# Substitutions in an antibody Fv against a Caudoviricetes peptidase

## The starting design

The starting design is an antibody Fv that sits across a mostly helical surface of a peptidase from Caudoviricetes. All structures and outcomes described here are computed predictions, with no experimental confirmation.

Target sequence: MRKLEIESLEELEAIFREKTVDMTDNIREGIEEAMKNKKKTAILFEIFMDGMDTSFEISLASKEWITALENCLKHYGEWEMSDEAIDTYLLIKELKSKKL

Starting Fv: VH: QVQLPESGPRLVKPSETLSLTCSVSGESINNDDYTWTWIRQHPGKGLEWIGNIFYIGFVKYSPSLKTRLTISIDTSKNQFYLRLNSATAADTAVYYCARLSQPYSRSPGYEPGMDVWGQGTTVTVSS VL: DIVMTQSPLSLPVTPGEPASISCRSSQSLLNKRGYNLLDWYLQKPGQSPQLLIYLASNRASGVPDRFSGSGSGTYFTLKISRVEAEDVGVYYCMQSGQFLHTFGQGTKVEIK

A model of the two together, with the target as the first chain:
């Protein structure tokens, strides 16, 4: 789970638009952890905003995991990150086999 | 039985676009077990990998051809395609399509590697 | 980019005798999961290539057990324990690392 410190909601939106390696890793790892712990929701980020005493979480419900992992796979492939792409592909196969 | 016939014009004029189709029969091209591949072989020479398209639509190209090359997929027609712009005589070759099985798949029955190949189609680039 | 170098490029053989072909890569083909991403193909005269060996050492379905692959990292060997007349053709190694693929130059095996 990645912790993000931001100054505004606009900054948060910009971070999600960039589709960086760190963001992609966080999505894949968050889903993998939720799968290992048999959860229905993957917690991806904890958000800390300047001037607030509290944080909030960004998560993905299990119905969204295959689509999110396929996006990760596409990004890792475009970046030529073969080990991460393979790991992502294997998670997708595991999820599809359990749906039966 | 899976088959991968290649089709397209056998003669292409210099500066024109070389366009080929691989038609997949016997299975769906929209399958996360496979990557779809183009290979060519110049007269009297060895095999040259051209590029791959993955089931989710992203592509990888040979660096030497990347600036002229487009590979695409049409899942509704069960086909994938090769376009090579600005053809020259150096693009004269036999072109193969192949199915690449993923090395880490848990799917039963298939081994990693390019296990199914088309018969090849000869393309000549000449005036 | 990974360069694949085969040796020899031409291999005349006598039927019944062993044969050996080597393949070297400019970078290690051993991935983090312990697989060597190296395949062997045979192209018989007038035919499309066919898969012989995958992941360095595994025979593809239907490949006779006289074919064996070995090696790891940057150096790999294909062996034919007893060459038969049907084994003539051009043998290629191919690397599958990093989403790019590179064939070796080929080894032409022929009956002398």
């Amino acid at each position: 789970m990645r912790k993000l410190e931001i100054e505004s909601l606009e900054e948060l939106e910009a971070i999600f638009r960039e589709k960086t390696v760190d963001m992609t890793d966080n999505i894949r790892e968050g889903i993998e952890e939720a799968m290992k712990n048999k959860k229905k929701t993957a917690i991806l980020f904890e958000i800390f905003m300047d001037g607030m005493d509290t944080s909030f979480e960004i998560s993905l419900a299990s119905k969204e995991w295959i689509t999110a992992l396929e996006n990760c796979l596409k990004h890792y492939g475009e970046w030529e990150m073969s080990d991460e792409a393979i790991d992502t592909y294997l998670l997708i196969k595991e999820l599809k086999s359990k749906k039966l | 039985q899976v088959q991968l016939p290649e089709s397209g014009p056998r003669l292409v004029k210099p500066s024109e676009t070389l366009s080929l189709t691989c038609s997949v029969s016997g299975e769906s091209i929209n399958n996360d077990d496979y990557t779809w591949t183009w290979i060519r072989q110049h007269p009297g020479k060895g095999l040259e990998w051209i590029g791959n398209i993955f089931y989710i639509g992203f592509v990888k190209y040979s660096p030497s051809l990347k600036t002229r090359l487009t590979i695409s997929i049409d899942t509704s027609k069960n086909q994938f395609y090769l376009r090579l712009n600005s053809a020259t005589a150096a693009d004269t070759a036999v072109y193969y399509c192949a199915r690449l099985s993923q090395p880490y798949s848990r799917s039963p029955g298939y081994e990693p590697g390019m296990d199914v190949w088309g018969q090849g189609t000869t393309v000549t680039v000449s005036s | 980019d990974i360069v694949m170098t085969q040796s020899p490029l031409s291999l005349p053989v006598t039927p019944g005798e062993p044969a050996s072909i080597s393949c070297r890569s400019s970078q290690s083909l051993l991935n983090k999961r312990g697989y060597n991403l190296l395949d062997w193909y045979l192209q018989k005269p007038g035919q499309s290539p066919q898969l012989l060996i995958y992941l360095a050492s595994n025979r593809a379905s239907g490949v006779p057990d006289r074919f064996s692959g070995s090696g790891s990292g940057t150096y790999f060997t294909l062996k034919i324990s007893r060459v038969e007349a049907e084994d003539v053709g051009v043998y290629y190694c191919m690397q599958s690392g990093q989403f790019l693929h590179t064939f070796g130059q080929g080894t032409k095996v022929e009956i002398k």

Numbering is sequential along each chain, and residues without a chain label belong to the target. Heavy-chain D32 and D33 face a basic patch formed by K93 and K96, while light-chain K32 and R33 pair with the acidic D83 and D87. Heavy-chain I56 and F58 cover the helix from E70 to G77, heavy-chain Y104 rests on I86 and L90, and light-chain F99 lies beside the loop residue E80.

## Round 1: light-chain K32→H + R33→Y

Light-chain K32 and R33 form salt bridges with D83 and D87 respectively, and the arginine also touches I86. Replacing them gives a predicted gain, and this variant becomes the current lead. The histidine hydrogen-bonds to both aspartates, while the tyrosine bonds to D87 and covers I86 and L90. Together, these contacts seem to outweigh the lost charge pairs.

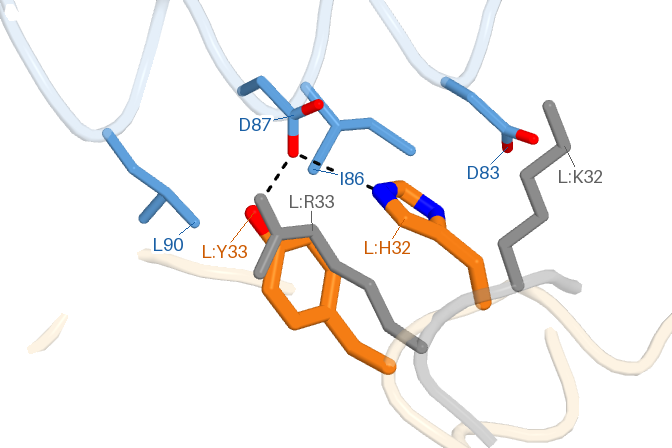
Light-chain K32→H + R33→Y near D83, I86, D87 and L90, with old side chains gray, new ones orange and target residues blue. In every panel, a dashed line is a polar contact in that particular model; some don't hold up in repeat predictions, and the text doesn't count them.

## Round 2: heavy-chain I56→A + light-chain Y33→F

Heavy-chain I56 lies against E70, L73 and K74, and light-chain Y33 bonds to D87. Predicted binding is greatly reduced, and the Fv cannot be placed reliably. Lost helix coverage, the missing hydroxyl or both may be responsible.

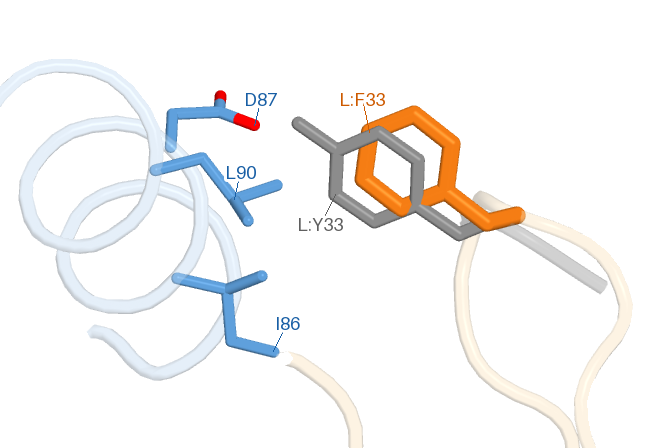
Light-chain Y33→F, overlaid on the earlier pose, beside I86, D87 and L90.

## Round 3: heavy-chain Y55→F + light-chain H32→S

Heavy-chain Y55 hydrogen-bonds to E70, as light-chain H32 does to D83 and D87. The pair of substitutions brings a large predicted loss and an uncertain pose. Phenylalanine lacks the hydroxyl and serine has less reach, so either could break bonds to these acids.

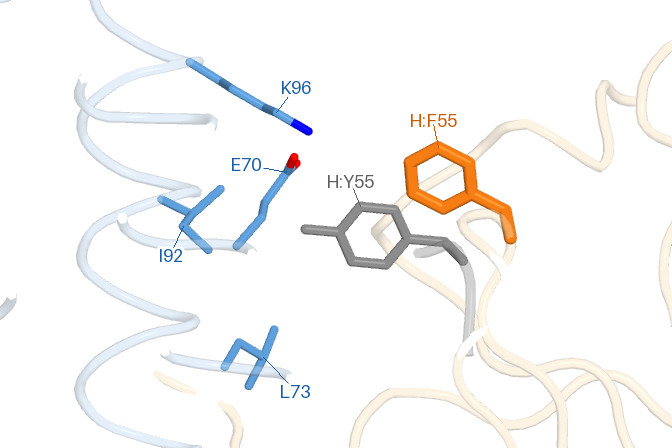
Heavy-chain Y55→F, overlaid on the earlier pose, with E70, L73, I92 and K96.

## Round 4: heavy-chain F54→S + light-chain Y33→V

Heavy-chain F54 touches L73 and Y89, while light-chain Y33 meets I86, D87 and L90. This variant is expected to be a weaker binder. No dependable pose emerges, but shrinking both aromatics plausibly uncovers hydrophobic surface.

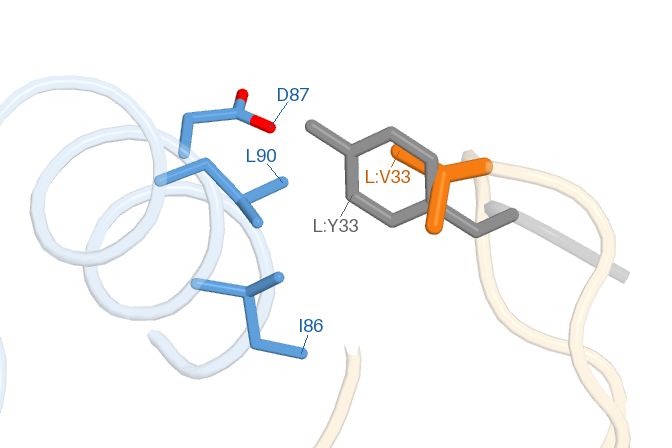
Light-chain Y33→V beside I86, D87 and L90.

## Round 5: heavy-chain I56→Y

Tyrosine replaces the isoleucine over E70, L73 and K74. The substitution is predicted to strengthen binding and is carried forward. The new residue keeps those neighbours and adds a backbone hydrogen bond with K74. Elsewhere, heavy-chain Y55 meets Y89, and light-chain Q98 and F99 meet S82 and E80 respectively, suggesting that the whole Fv settles more closely.

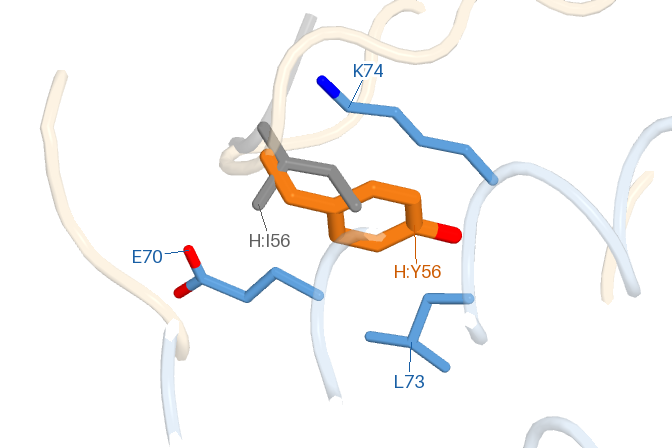
Heavy-chain I56→Y against E70, L73 and K74.

## Round 6: heavy-chain D33→E + S105→K

Heavy-chain D33 forms a salt bridge with K93, and heavy-chain S105 only grazes Y89 and K93. The change is expected to reduce affinity sharply, and the pose is unresolved. A lysine near K93 could be repelled, or the longer acid could misalign the bridge.

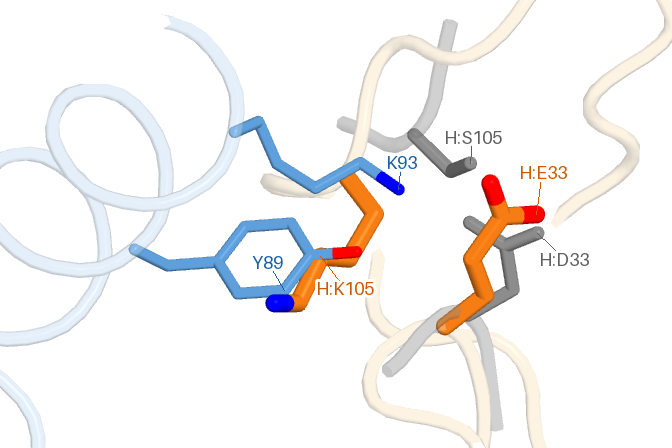
Heavy-chain D33→E + S105→K, overlaid on the earlier pose, near Y89 and K93.

## Round 7: heavy-chain F58→Y

A hydroxyl is added to the ring covering K74, G77 and E78. The result is a predicted loss, even though the tyrosine hydrogen-bonds to the backbone and side chain of E78. The cost may lie elsewhere: heavy-chain Y56 loses its bond with K74, and light-chain D1 approaches the similarly charged E80.

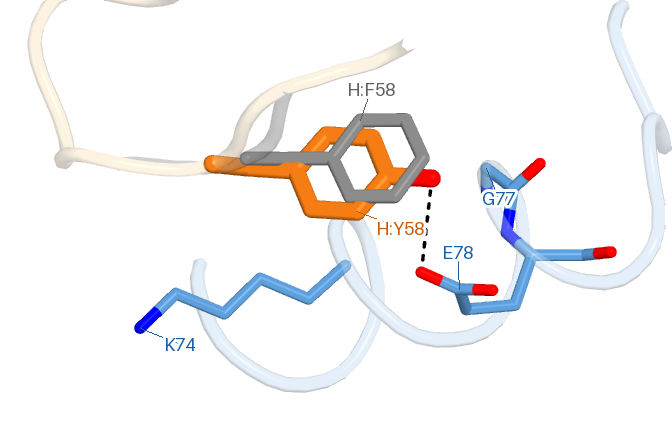
Heavy-chain F58→Y beside K74, G77 and E78.

## Round 8: heavy-chain D32→S + light-chain Y33→R

Heavy-chain D32 pairs with K93 and K96, while light-chain Y33 contacts I86, D87 and L90. Predicted binding is essentially unchanged, so the current lead stays. Serine hydrogen-bonds to both lysines, and arginine restores the salt bridge to D87. The substitutions may each be neutral, or they may cancel.

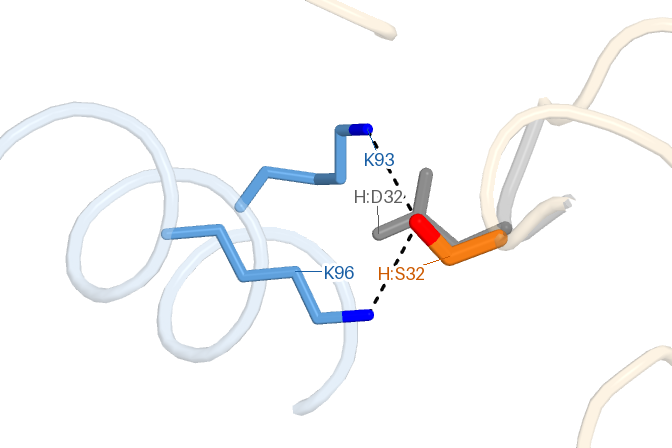
Heavy-chain D32→S with K93 and K96.

## Round 9: heavy-chain F58→Y + light-chain Y33→R

Heavy-chain F58 again starts against K74, G77 and E78, and light-chain Y33 against I86, D87 and L90. This combination is expected to enhance affinity and becomes the current lead. The new tyrosine bonds to E78 and to the backbones of G77 and E78. The arginine pairs with D87 and touches L90, while light-chain H32 gains a backbone bond with D83. Since the same tyrosine alone is unfavorable in round 7, its value appears to depend on the light-chain arginine.

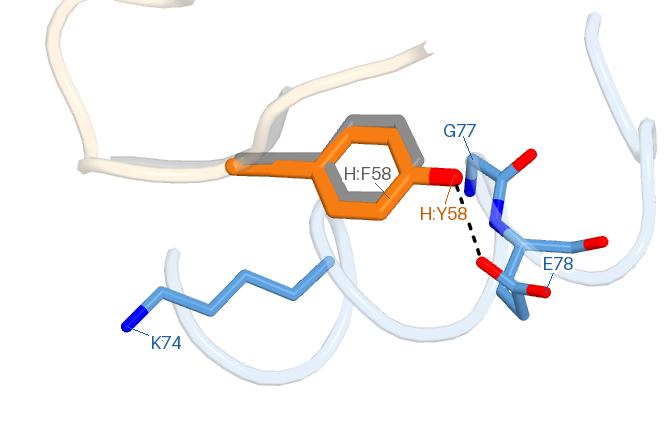
Heavy-chain F58→Y with K74, G77 and E78.

## Round 10: heavy-chain Y56→L + P103→F

Heavy-chain Y56 spans E70, L73 and K74, whereas heavy-chain P103 scarcely reaches Y89. A large predicted loss follows. Phenylalanine gains contact with I86 and Y89, but leucine misses K74 and heavy-chain Y58 loses its hydrogen bonds. Either substitution might shift the heavy chain along the helix.

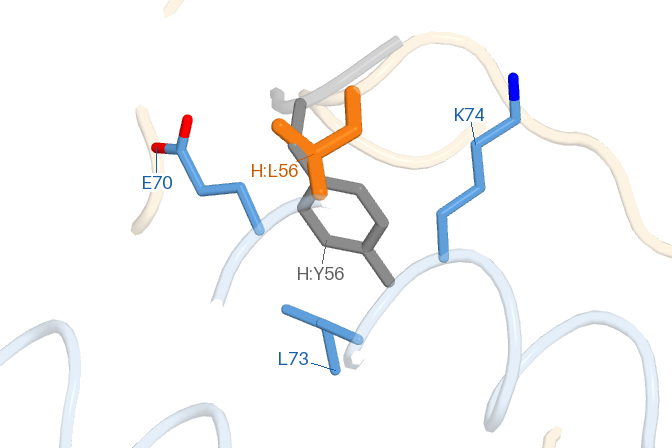
Heavy-chain Y56→L against E70, L73 and K74.

## Round 11: heavy-chain S105→Y + light-chain F99→T

Heavy-chain S105 brushes Y89. Light-chain F99 nestles among G77, S82 and A85, with a backbone bond to E80. The substitutions are predicted to weaken binding greatly. Tyrosine reaches K93, but threonine keeps only a glancing contact with G77, and light-chain G97 loses its bond to S82. Vacating the ring's site probably costs more than the new contact returns.

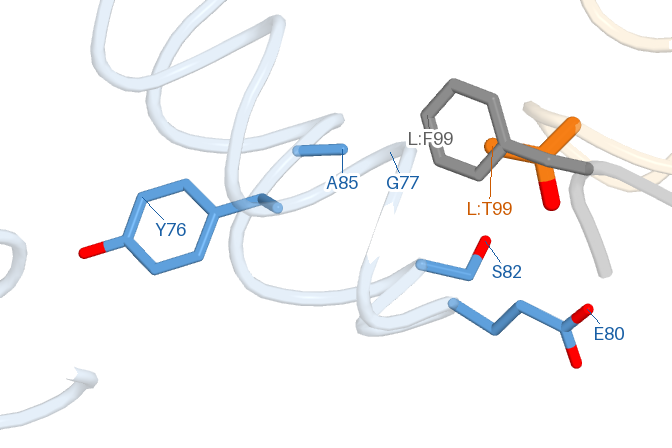
Light-chain F99→T among Y76, G77, E80, S82 and A85.

## Round 12: heavy-chain Y56→D

Aspartate replaces the ring lying over E70, L73 and K74. This variant is expected to be a far weaker binder, and it has no reliable placement. A short acid presumably covers L73 poorly and may be repelled by E70.

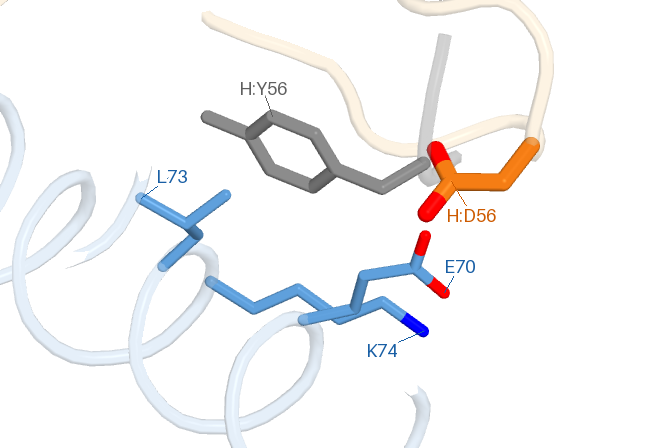
Heavy-chain Y56→D, overlaid on the earlier pose, with E70, L73 and K74.

## Round 13: light-chain F99→P + L100→I

Both original residues make backbone hydrogen bonds with E80, and the phenylalanine also touches G77, S82 and A85. Predicted binding is much reduced, leaving the pose in doubt. Proline removes the aromatic ring and a backbone NH, while the β-branched isoleucine might distort the loop.

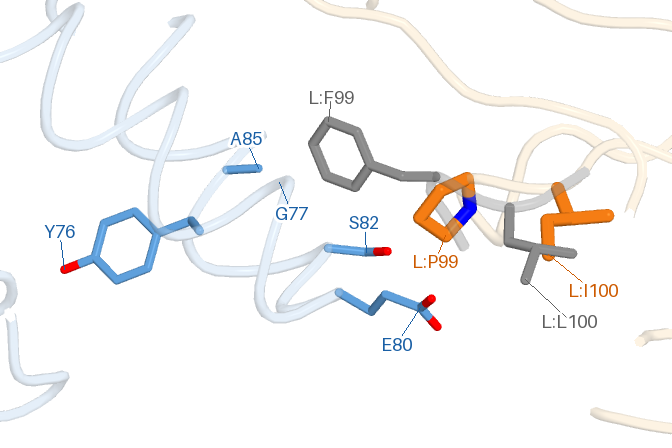
Light-chain F99→P + L100→I near Y76, G77, E80, S82 and A85.

## Round 14: heavy-chain Y56→D + light-chain F99→H

Heavy-chain Y56 covers E70, L73 and K74, and light-chain F99 covers G77, S82 and A85. The predicted loss is large, with no trustworthy pose. The aspartate alone does similar damage in round 12, so little can be inferred about histidine.

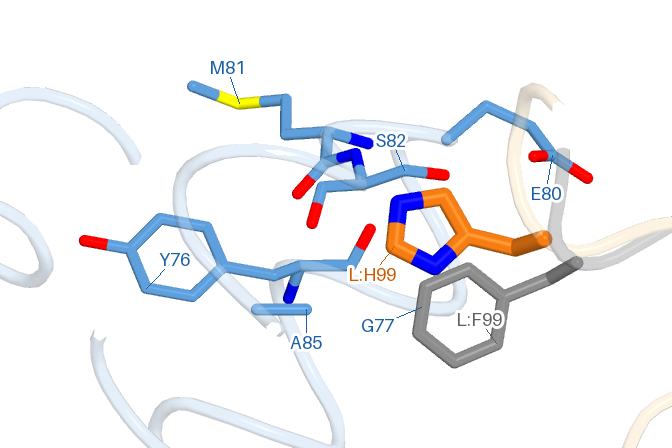
Light-chain F99→H, overlaid on the earlier pose, near G77, E80, S82 and A85.

## Round 15: heavy-chain Y55→D + light-chain F99→Y

Heavy-chain Y55 leans on Y89, while light-chain F99 occupies its site by G77, S82 and A85. The pair is expected to reduce affinity severely, and placement is again uncertain. Aspartate may forfeit the aromatic contact, or the added hydroxyl may lack room.

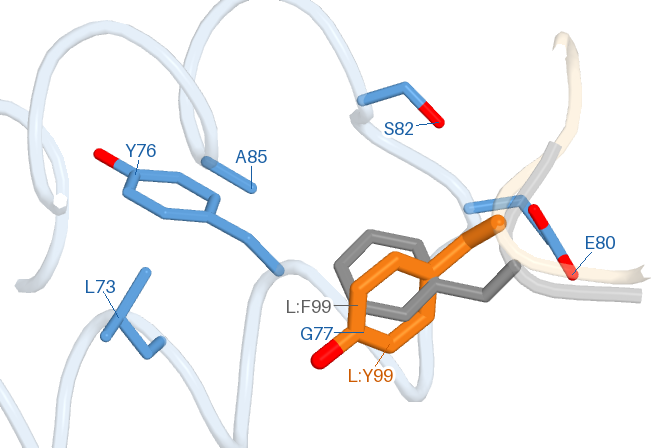
Light-chain F99→Y, overlaid on the earlier pose, among L73, Y76, G77, E80, S82 and A85.

## Round 16: light-chain G97→R

The glycine makes a backbone hydrogen bond with S82. With arginine in its place, predicted binding is about the same, and the current lead is retained. Arginine keeps that bond, bonds further to S82 and forms a salt bridge with D83. However, light-chain H32 loses its backbone bond with D83, which may offset the additions.

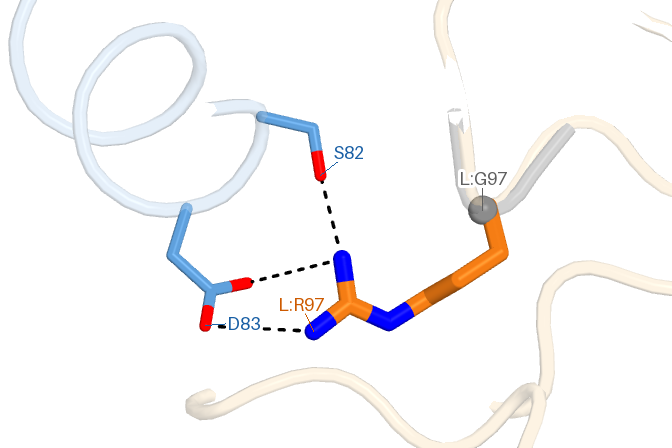
Light-chain G97→R beside S82 and D83.

## The resulting design

The best design comes from round 9 and is expected to be a much stronger binder than the start. It carries heavy-chain I56→Y + F58→Y and light-chain K32→H, with light-chain R33 restored.

Final Fv: VH: QVQLPESGPRLVKPSETLSLTCSVSGESINNDDYTWTWIRQHPGKGLEWIGNIFYYGYVKYSPSLKTRLTISIDTSKNQFYLRLNSATAADTAVYYCARLSQPYSRSPGYEPGMDVWGQGTTVTVSS VL: DIVMTQSPLSLPVTPGEPASISCRSSQSLLNHRGYNLLDWYLQKPGQSPQLLIYLASNRASGVPDRFSGSGSGTYFTLKISRVEAEDVGVYYCMQSGQFLHTFGQGTKVEIK

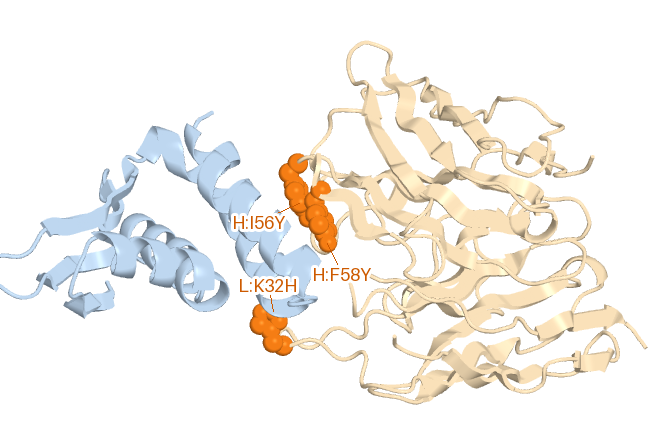
The whole final complex, with the target pale blue, the binder pale orange and side chains that differ from the start as orange spheres.

## What this target wants from a binder

Along the helix from E70 to E78, the predictions favor tyrosine at heavy-chain position 56, and also at heavy-chain position 58 when light-chain R33 is present. At D83 and D87, they favor a hydrogen-bonding light-chain H32 beside that arginine. Opposite K93 and K96, the best design keeps heavy-chain D32 and D33, although serine is tolerated at the former in one combination. It also keeps heavy-chain Y55 against Y89, and light-chain F99 and L100 at the E80 loop.

The clearest thing to avoid is aspartate at heavy-chain position 56. Paired substitutions also argue, less conclusively, against replacing light-chain F99, shrinking the interface aromatics or placing a positive charge near K93. Extra hydrogen bonds and salt bridges do not by themselves improve predicted binding, so each should be weighed against the contacts lost elsewhere.